# Tuning a nanobody against a bacterial SH3 domain-containing protein

One glutamate stands out on the target, an SH3 domain-containing protein from Amycolatopsis antarctica. It sits on a strand, where four residues of the starting nanobody gather around it. The structures and binding effects described here all come from computation, and none has been measured.

Target sequence: MGIGVATAATLLTMSAPAGAQTSDVQPADVHAADTLLYAGPNGASIRETASSKGKLVEHVSAGTGIRVQCRTTSSAGNYWYRIYSLPKNTYVYSGNMTSAPGIPSC

Starting nanobody: QVQLVESGGGLVQPGGRLRLSCAASGFTGPPIFMQWYRQSPGTERELVAAITKRNGYTDYGDSVKGRFTISRDNAKTTVYLEMNSLKPEDTATYYCSAYVGGSEYWGRGTQVTVSS

The two are predicted to dock like this:
């Protein structure tokens, strides 16, 4: 007869930079499905569609962190990441971002 | 330290107008996105409007299109929400948020009440 020990419930690491969090401002809840990636050396353009012809929403400089929700494929066969943050989905070309395993398909 | 402070809420009659302000400080540069959210008791937080640091890019939730306008000052550190043709359904706490470096930051909110 063995008794399993319950594992301590939560090891939540702070995902935001220390200087970005204060007692008066709280980040959004943890987005466990979202993966933090970074713009590559030429930066990355955020667009309204998963296409290099999609309307430009914003351009971010190299090293900028972006949380990506999922991966989709453009009609040209290229991978794009869908981004959390606007009333509608926005996208960034995967070739301009770092990569990680386990990013789900949209 | 990062700080977002909302102001301009209040009590207004249906059909009325309000202008909300959100002052952002403590960022090393303009946030990628600044946004307005709202929440009524018993509901989920609803995204109302968004603006980027890029000049002129804005977007709106369907329920406020044509009635609300988001804008930003020249320094891109203060964001405004101009609310027209207010309805009882617009009653909520309105929160400002900023997206920087993969993180969202939130203000404490300002109350808007639309009641006859």
């Amino acid at each position: 007869m063995g008794i399993g020990v319950a594992t301590a419930a939560t090891l939540l690491t702070m995902s935001a930079p220390a200087g970005a969090q204060t007692s008066d401002v709280q980040p959004a809840d943890v987005h466990a499905a979202d993966t933090l990636l970074y713009a590559g050396p030429n930066g990355a353009s955020i667009r309204e569609t998963a296409s290099s012809k999609g309307k430009l929403v914003e351009h971010v400089s190299a090293g900028t962190g972006i949380r990506v929700q999922c991966r989709t494929t453009s009609s040209a066969g290229n991978y794009w990441y869908r981004i959390y943050s606007l009333p509608k989905n926005t996208y960034v070309y995967s070739g301009n971002m770092t990569s990680a395993p386990g990013i789900p398909s949209c | 330290q990062v700080q977002l402070v909302e102001s301009g809420g209040g009590l207004v009659q249906p059909g009325g107008r309000l202008r909300l302000s959100c002052a952002a400080s403590g960022f090393t540069g303009p946030p990628i996105f600044m946004q307005w959210y709202r929440q009524s008791p018993g509901t989920e937080r609803e995204l109302v409007a968004a603006i980027t640091k890029r000049n002129g890019y804005t977007d709106y939730g369907d329920s406020v299109k044509g009635r609300f306008t988001i804008s930003r000052d020249n320094a891109k550190t203060t964001v405004y929400l101009e609310m027209n043709s207010l309805k009882p359904e617009d009653t909520a706490t309105y929160y400002c948020s900023a997206y920087v470096g993969g993180s969202e930051y939130w203000g404490r909110g300002t109350q808007v009440t639309v009641s006859s």

Numbering runs sequentially along each chain, without an antibody scheme. That glutamate is E58, and its neighbours on the binder are I32 in CDR1, the first binding loop, and T52, K53 and R54 in CDR2. Binder F33, L47 and D59 cover the target's S85 to K88 loop, while CDR3 meets target G65 and R67. This design is the first running best.

Trial 1. Is binding impaired by Y to F at position 99? Prediction: Yes, it is impaired. In CDR3, Y99 hydrogen-bonds to the backbone of target R67. Phenylalanine lacks the hydroxyl for that bond, which may be why the variant has no reliable bound pose.

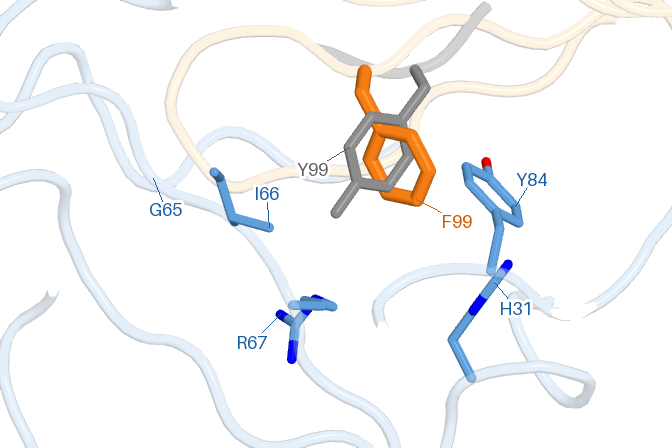
Y to F at position 99 near target H31 and R67, with the old side chain gray, the new one orange and target residues blue. Only one of the repeated predictions is pictured each time, with dashes for its possible hydrogen bonds; only those that persist from model to model count as bonds in the text.

Trial 2. Does the binder attach better after I to P at position 32, A to S at position 50 and G to P at position 102? Prediction: No, it attaches less well. I32 rests against target E58 and V60, A50 grazes target L86 and P87, and G102 bonds through its backbone to target G65 and R67. Proline has no backbone NH to donate, but the variant's placement is uncertain and no single mutation can be blamed.

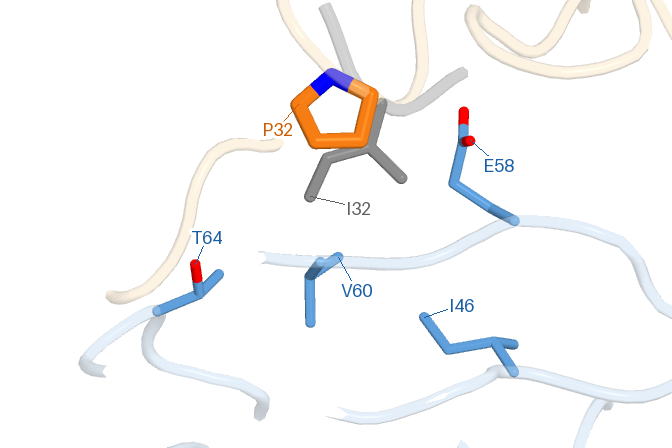
I to P at position 32, beside target E58 and V60.

Trial 3. Do K to L at position 53, D to E at position 59 and Y to F at position 105 weaken the interaction? Prediction: Yes, they weaken it. K53 contacts target E58, D59 forms a salt bridge with target K88, and Y105 brushes target Q26. The longer glutamate might fit that bridge poorly, though three mutations and no dependable pose leave the cause open.

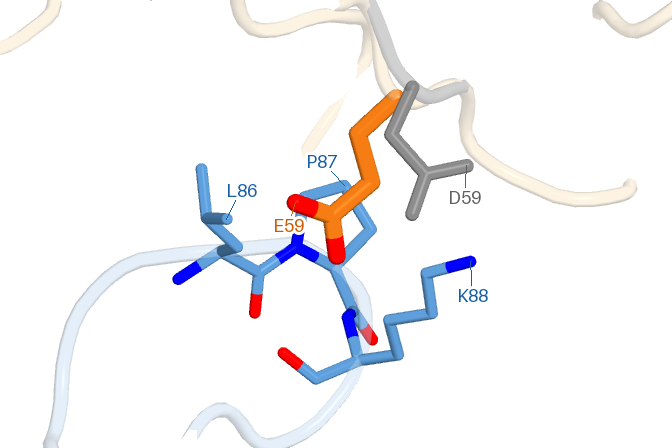
D to E at position 59, laid onto the earlier pose near target P87 and K88.

Trial 4. Is binding impaired by N to S at position 55 and E to D at position 104? Prediction: Not at all; it is greatly enhanced. N55 in CDR2 has no lasting contact, whereas S55 hydrogen-bonds to the backbone of target V57 and to E58. In CDR3, E104 only skims the target, and D104 lands near the like charge of target D29. The pose shifts, trading binder D59's salt bridge with target K88 for a hydrogen bond from binder Y57. Serine looks the likelier contributor, but neither mutation is tested alone. Both enter the running best.

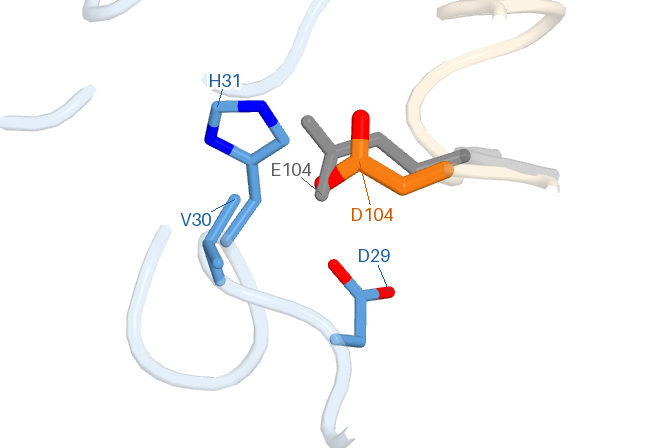
E to D at position 104 near target D29 and H31, with the old binder laid onto the new pose.

Trial 5. Does the binder attach better after T to V at position 52? Prediction: No, it attaches far less well. T52 in CDR2 lies against target E58. Valine is similar in size but replaces a hydroxyl with a methyl, and no clear pose emerges, suggesting that this spot beside a charged residue needs polarity.

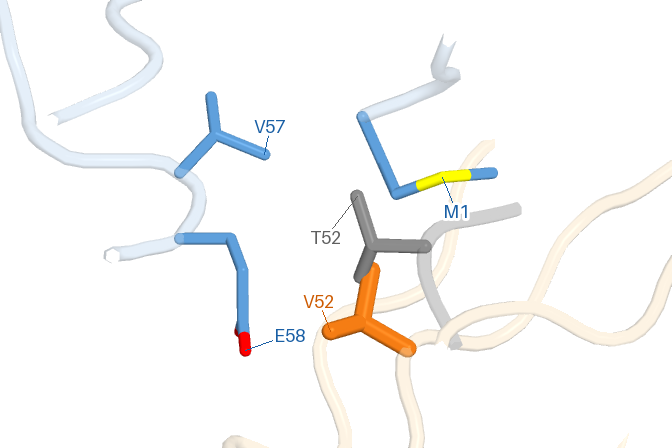
T to V at position 52, beside target V57 and E58.

Trial 6. Does G to H at both positions 101 and 102 weaken the interaction? Prediction: No, it is essentially unaffected. Position 101 stays at the fringe. H102 leans on target L36 and keeps the backbone bond to R67, but loses the one to G65. In the shifted pose, binder Y99 bonds to target G65 and binder D104 pairs with target R67. Gains and losses may cancel, and the running best keeps its glycines.

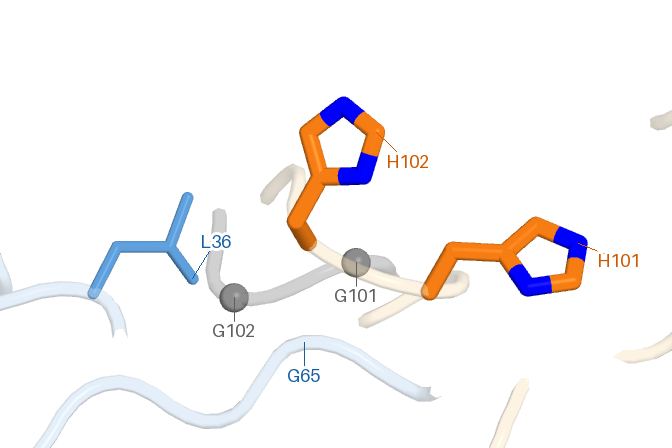
G to H at positions 101 and 102 near target L36 and G65, with the old binder laid onto the new pose.

Trial 7. Is binding impaired by Y to V at position 57? Prediction: Yes, severely. This CDR2 tyrosine hydrogen-bonds to target E48 and K88 while lying across target V57 and L86. Valine has neither its reach nor its hydroxyl, a plausible reason why the variant cannot be placed with confidence.

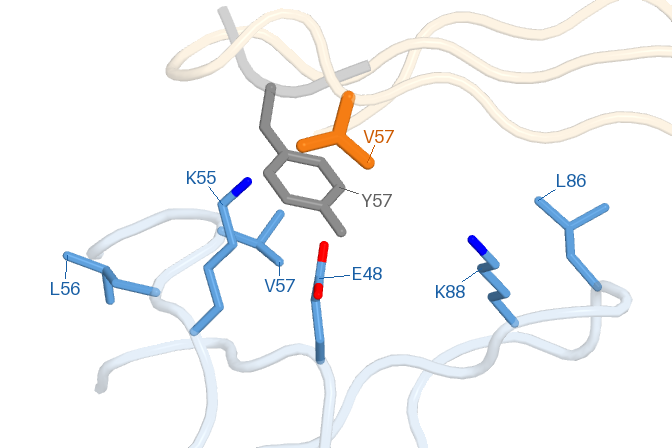
Y to V at position 57, among target E48, V57, L86 and K88.

Trial 8. Does the binder attach better after S to P at position 55? Prediction: No, it attaches less well. Serine's hydrogen bonds to target V57 and E58 vanish, as expected for a residue without a hydroxyl or backbone NH. Proline makes no lasting contact, and the shifted pose also parts binder T52 from target E58.

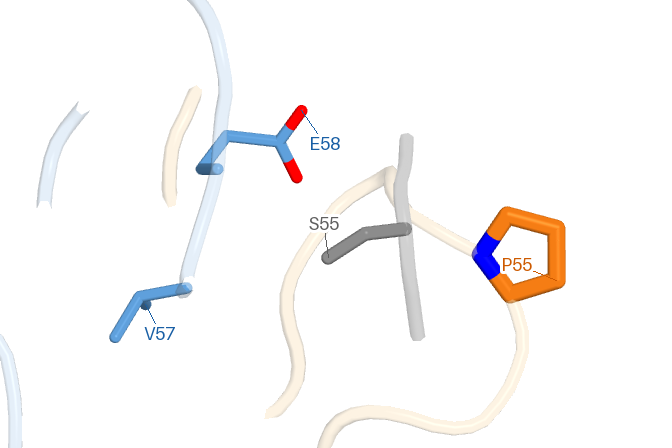
S to P at position 55, beside target V57 and E58.

Trial 9. Do D to G at position 59, Y to K at position 99 and G to N at position 102 weaken the interaction? Prediction: Yes, greatly. The mutations put several contacts at risk: D59 with target L86 to K88, Y99 with target H31 and R67, and G102 with target G65 and R67. No trustworthy pose remains to show which matters most.

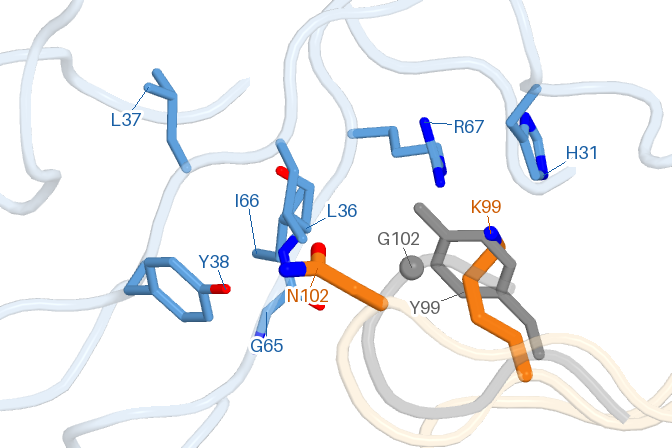
Y to K at position 99 and G to N at position 102, laid onto the earlier pose near target H31, G65 and R67.

Trial 10. Is binding impaired by Y to R at position 99? Prediction: Yes, it is impaired. Arginine gives up target H31 and R67 for Y84 and S85. As the binder moves, D59 regains its salt bridge, but framework L47 loses target Y84 and L86, and I32 loses target T64. That lost packing may outweigh the gains.

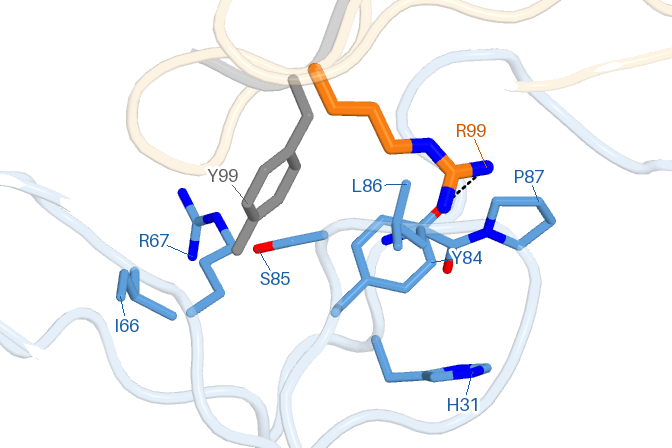
Y to R at position 99, with target H31, R67, Y84 and S85.

Trial 11. Does the binder attach better after Y to F at position 57? Prediction: No, it attaches less well. The ring still sits against target E48, V57 and L86 in a shifted pose, but the hydrogen bonds to E48 and K88 are gone. The hydroxyl appears to supply something that packing cannot replace.

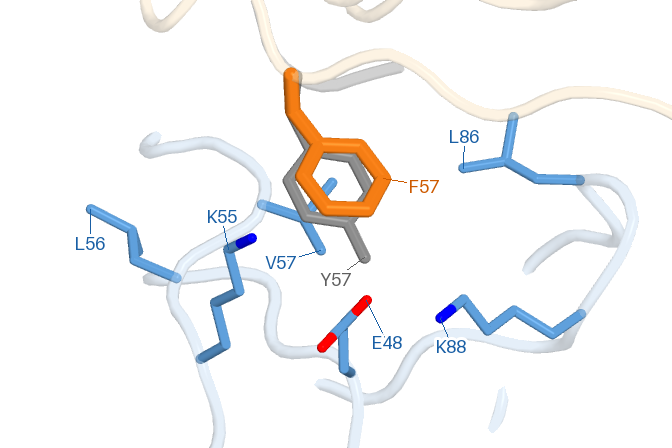
Y to F at position 57, among target E48, V57, L86 and K88.

Trial 12. Do A to W at position 50, R to Y at position 54 and Y to F at position 99 weaken the interaction? Prediction: Yes, sharply. A50 nestles against target L86, R54's backbone bonds to target E58, and Y99 bonds to target R67. Tryptophan could be too bulky for alanine's place, but the pose is unresolved and the effects cannot be separated.

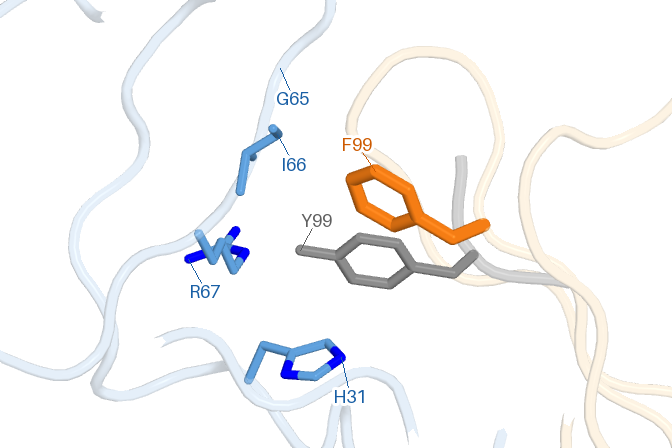
Y to F at position 99, laid onto the earlier pose near target H31 and R67.

Trial 13. Is binding impaired by Y to F at position 99 alone, on the present running best? Prediction: Not at all; it is enhanced. F99 gives up target H31 and the hydrogen bond to R67, settling against G65, I66 and R67. The shift costs binder G102 its bond to target G65 but gives binder D104 a salt bridge with target R67. The same mutation fares worse in trial 1, so its value seems to depend on S55, D104 or both. F99 joins the running best.

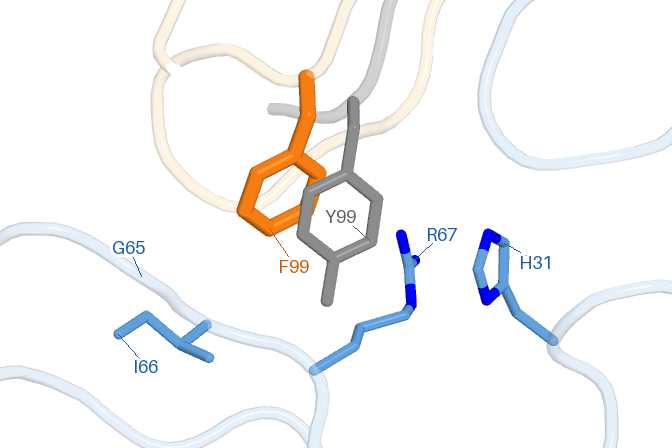
Y to F at position 99, beside target G65, I66 and R67.

Trial 14. Does the binder attach better after D to N at position 104? Prediction: No, it attaches far less well. Asparagine keeps aspartate's shape but drops its charge, and no convincing pose is found. This points to the salt bridge with target R67 as an important anchor.

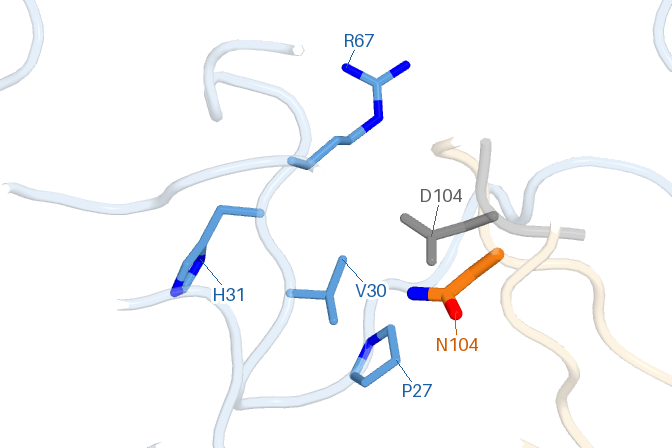
D to N at position 104, near target H31 and R67.

Trial 15. Does Y to S at position 57 weaken the interaction? Prediction: Yes, greatly. Serine retains a hydroxyl but is probably too short to carry it to target E48 and K88 or to cover L86. Where this variant would sit is unclear.

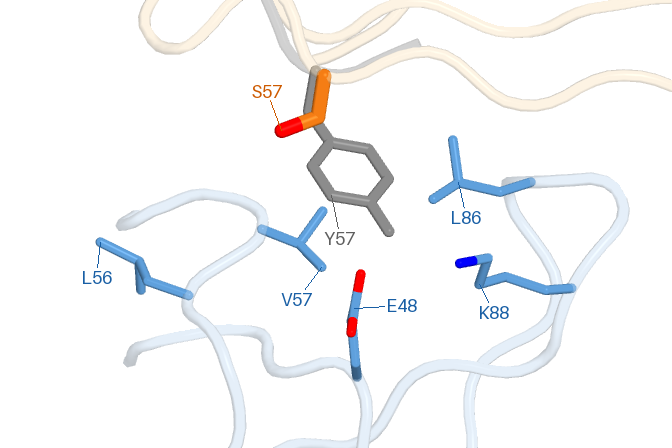
Y to S at position 57, laid onto the earlier pose near target E48, L86 and K88.

Trial 16. Is binding impaired by Y to G at position 57? Prediction: Yes, severely. Glycine removes the whole side chain, presumably forfeiting both the packing on target V57 and L86 and the bonds to E48 and K88. Again there is no reliable pose.

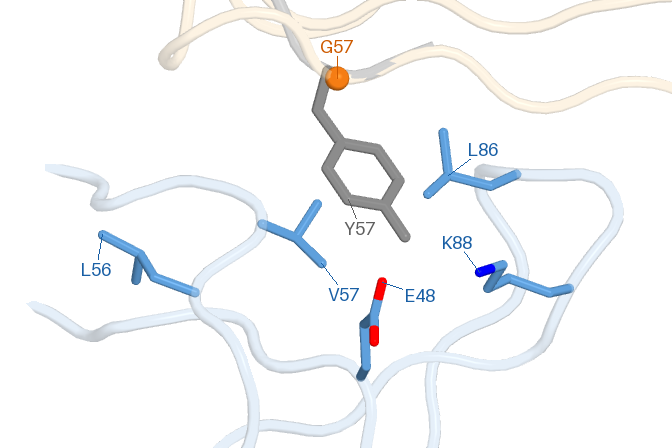
Y to G at position 57, laid onto the earlier pose near target E48, V57 and L86.

Trial 17. Does the binder attach better after K to G at position 53? Prediction: Yes, it attaches better. Both residues bond to target E58 through their backbone, so the contacts do not explain the gain. The pose shifts, and glycine's flexibility may let CDR2 settle more comfortably. G53 joins the running best.

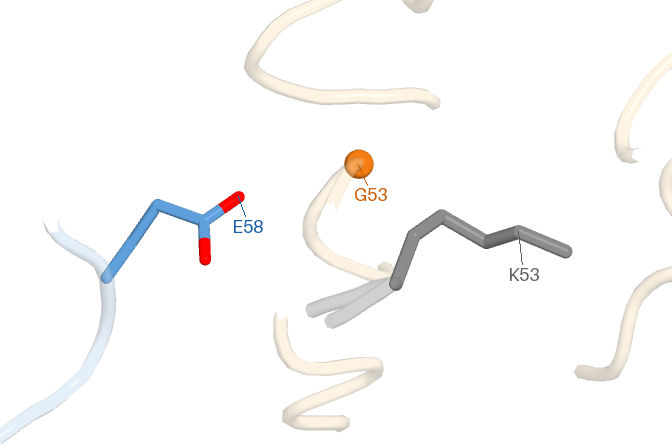
K to G at position 53, beside target E58.

Trial 18. Do I to V at position 32, F to D at position 99 and V to A at position 100 weaken the interaction? Prediction: No, the interaction tightens. V32 keeps target V60 but lets go of T64. D99 exchanges packing on target G65 and R67 for a hydrogen bond to S85, and position 100 has no stable contact either way. In the new pose, binder G102 recovers backbone bonds to target G65 and R67, which may help. The credit cannot be divided, and all three enter the running best.

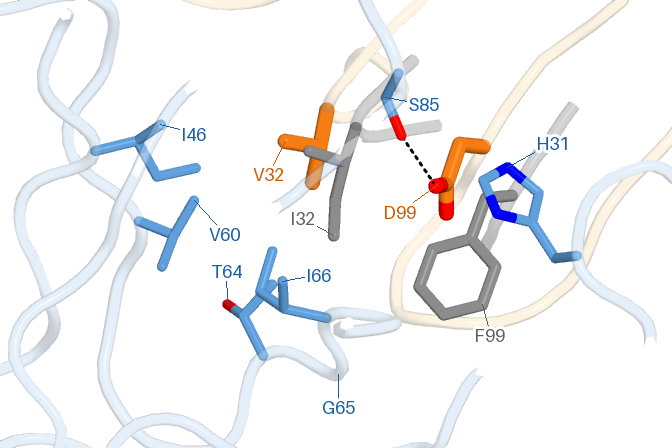
I to V at position 32 and F to D at position 99, with target V60, T64, G65 and S85.

Trial 19. Is binding impaired by Y to T at position 57? Prediction: Yes, it is impaired. Threonine touches target V57 and bonds to its backbone, but loses E48, L86 and K88. The binder shifts, lifting V32 off target V60 and gaining contacts with target Q26, I46 and G65. These apparently fall short of replacing the tyrosine, which stays.

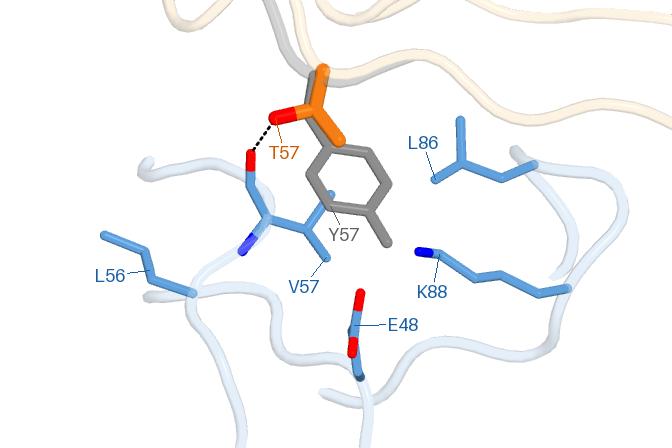
Y to T at position 57, among target E48, V57, L86 and K88.

The overall best is the design from trial 18, predicted to bind far better than the start. It carries V32, G53, S55, D99, A100 and D104, and its interface is modelled with confidence.

Final nanobody: QVQLVESGGGLVQPGGRLRLSCAASGFTGPPVFMQWYRQSPGTERELVAAITGRSGYTDYGDSVKGRFTISRDNAKTTVYLEMNSLKPEDTATYYCSADAGGSDYWGRGTQVTVSS

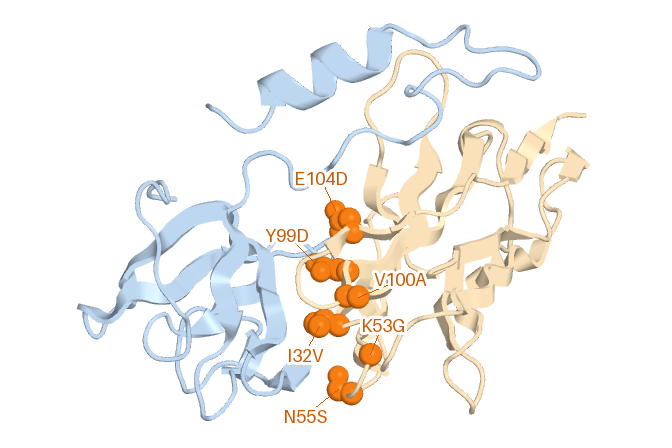
The whole final complex, with the target pale blue, the binder pale orange and side chains that differ from the start as orange spheres.

So what does this target want? The predictions favor a CDR2 that surrounds target E58 with small polar side chains and backbone hydrogen bonds: threonine at 52, glycine at 53, the backbone of 54 and serine at 55. At binder position 57 they favor tyrosine over every replacement tried, its ring covering target V57 and L86 and its hydroxyl reaching E48 and K88.

In CDR3, they favor a negative charge at 104 facing target R67, along with a backbone at 102 that is free to hydrogen-bond. Position 99 depends on its surroundings, with phenylalanine and aspartate each appearing in an improved design. The modelled interface is completed by binder F33, L47, A50 and D59 around target L86, and by framework Y37, R45, Y95 and W106 along the target's P27 to V30 stretch, though none of these is tested alone.

The predictions argue against valine at 52, proline at 55, arginine at 99, a neutral amide at 104, and losing either the ring or the hydroxyl at 57. Proline at 32 or 102 and tryptophan at 50 also deserve caution, although they appear only alongside other mutations.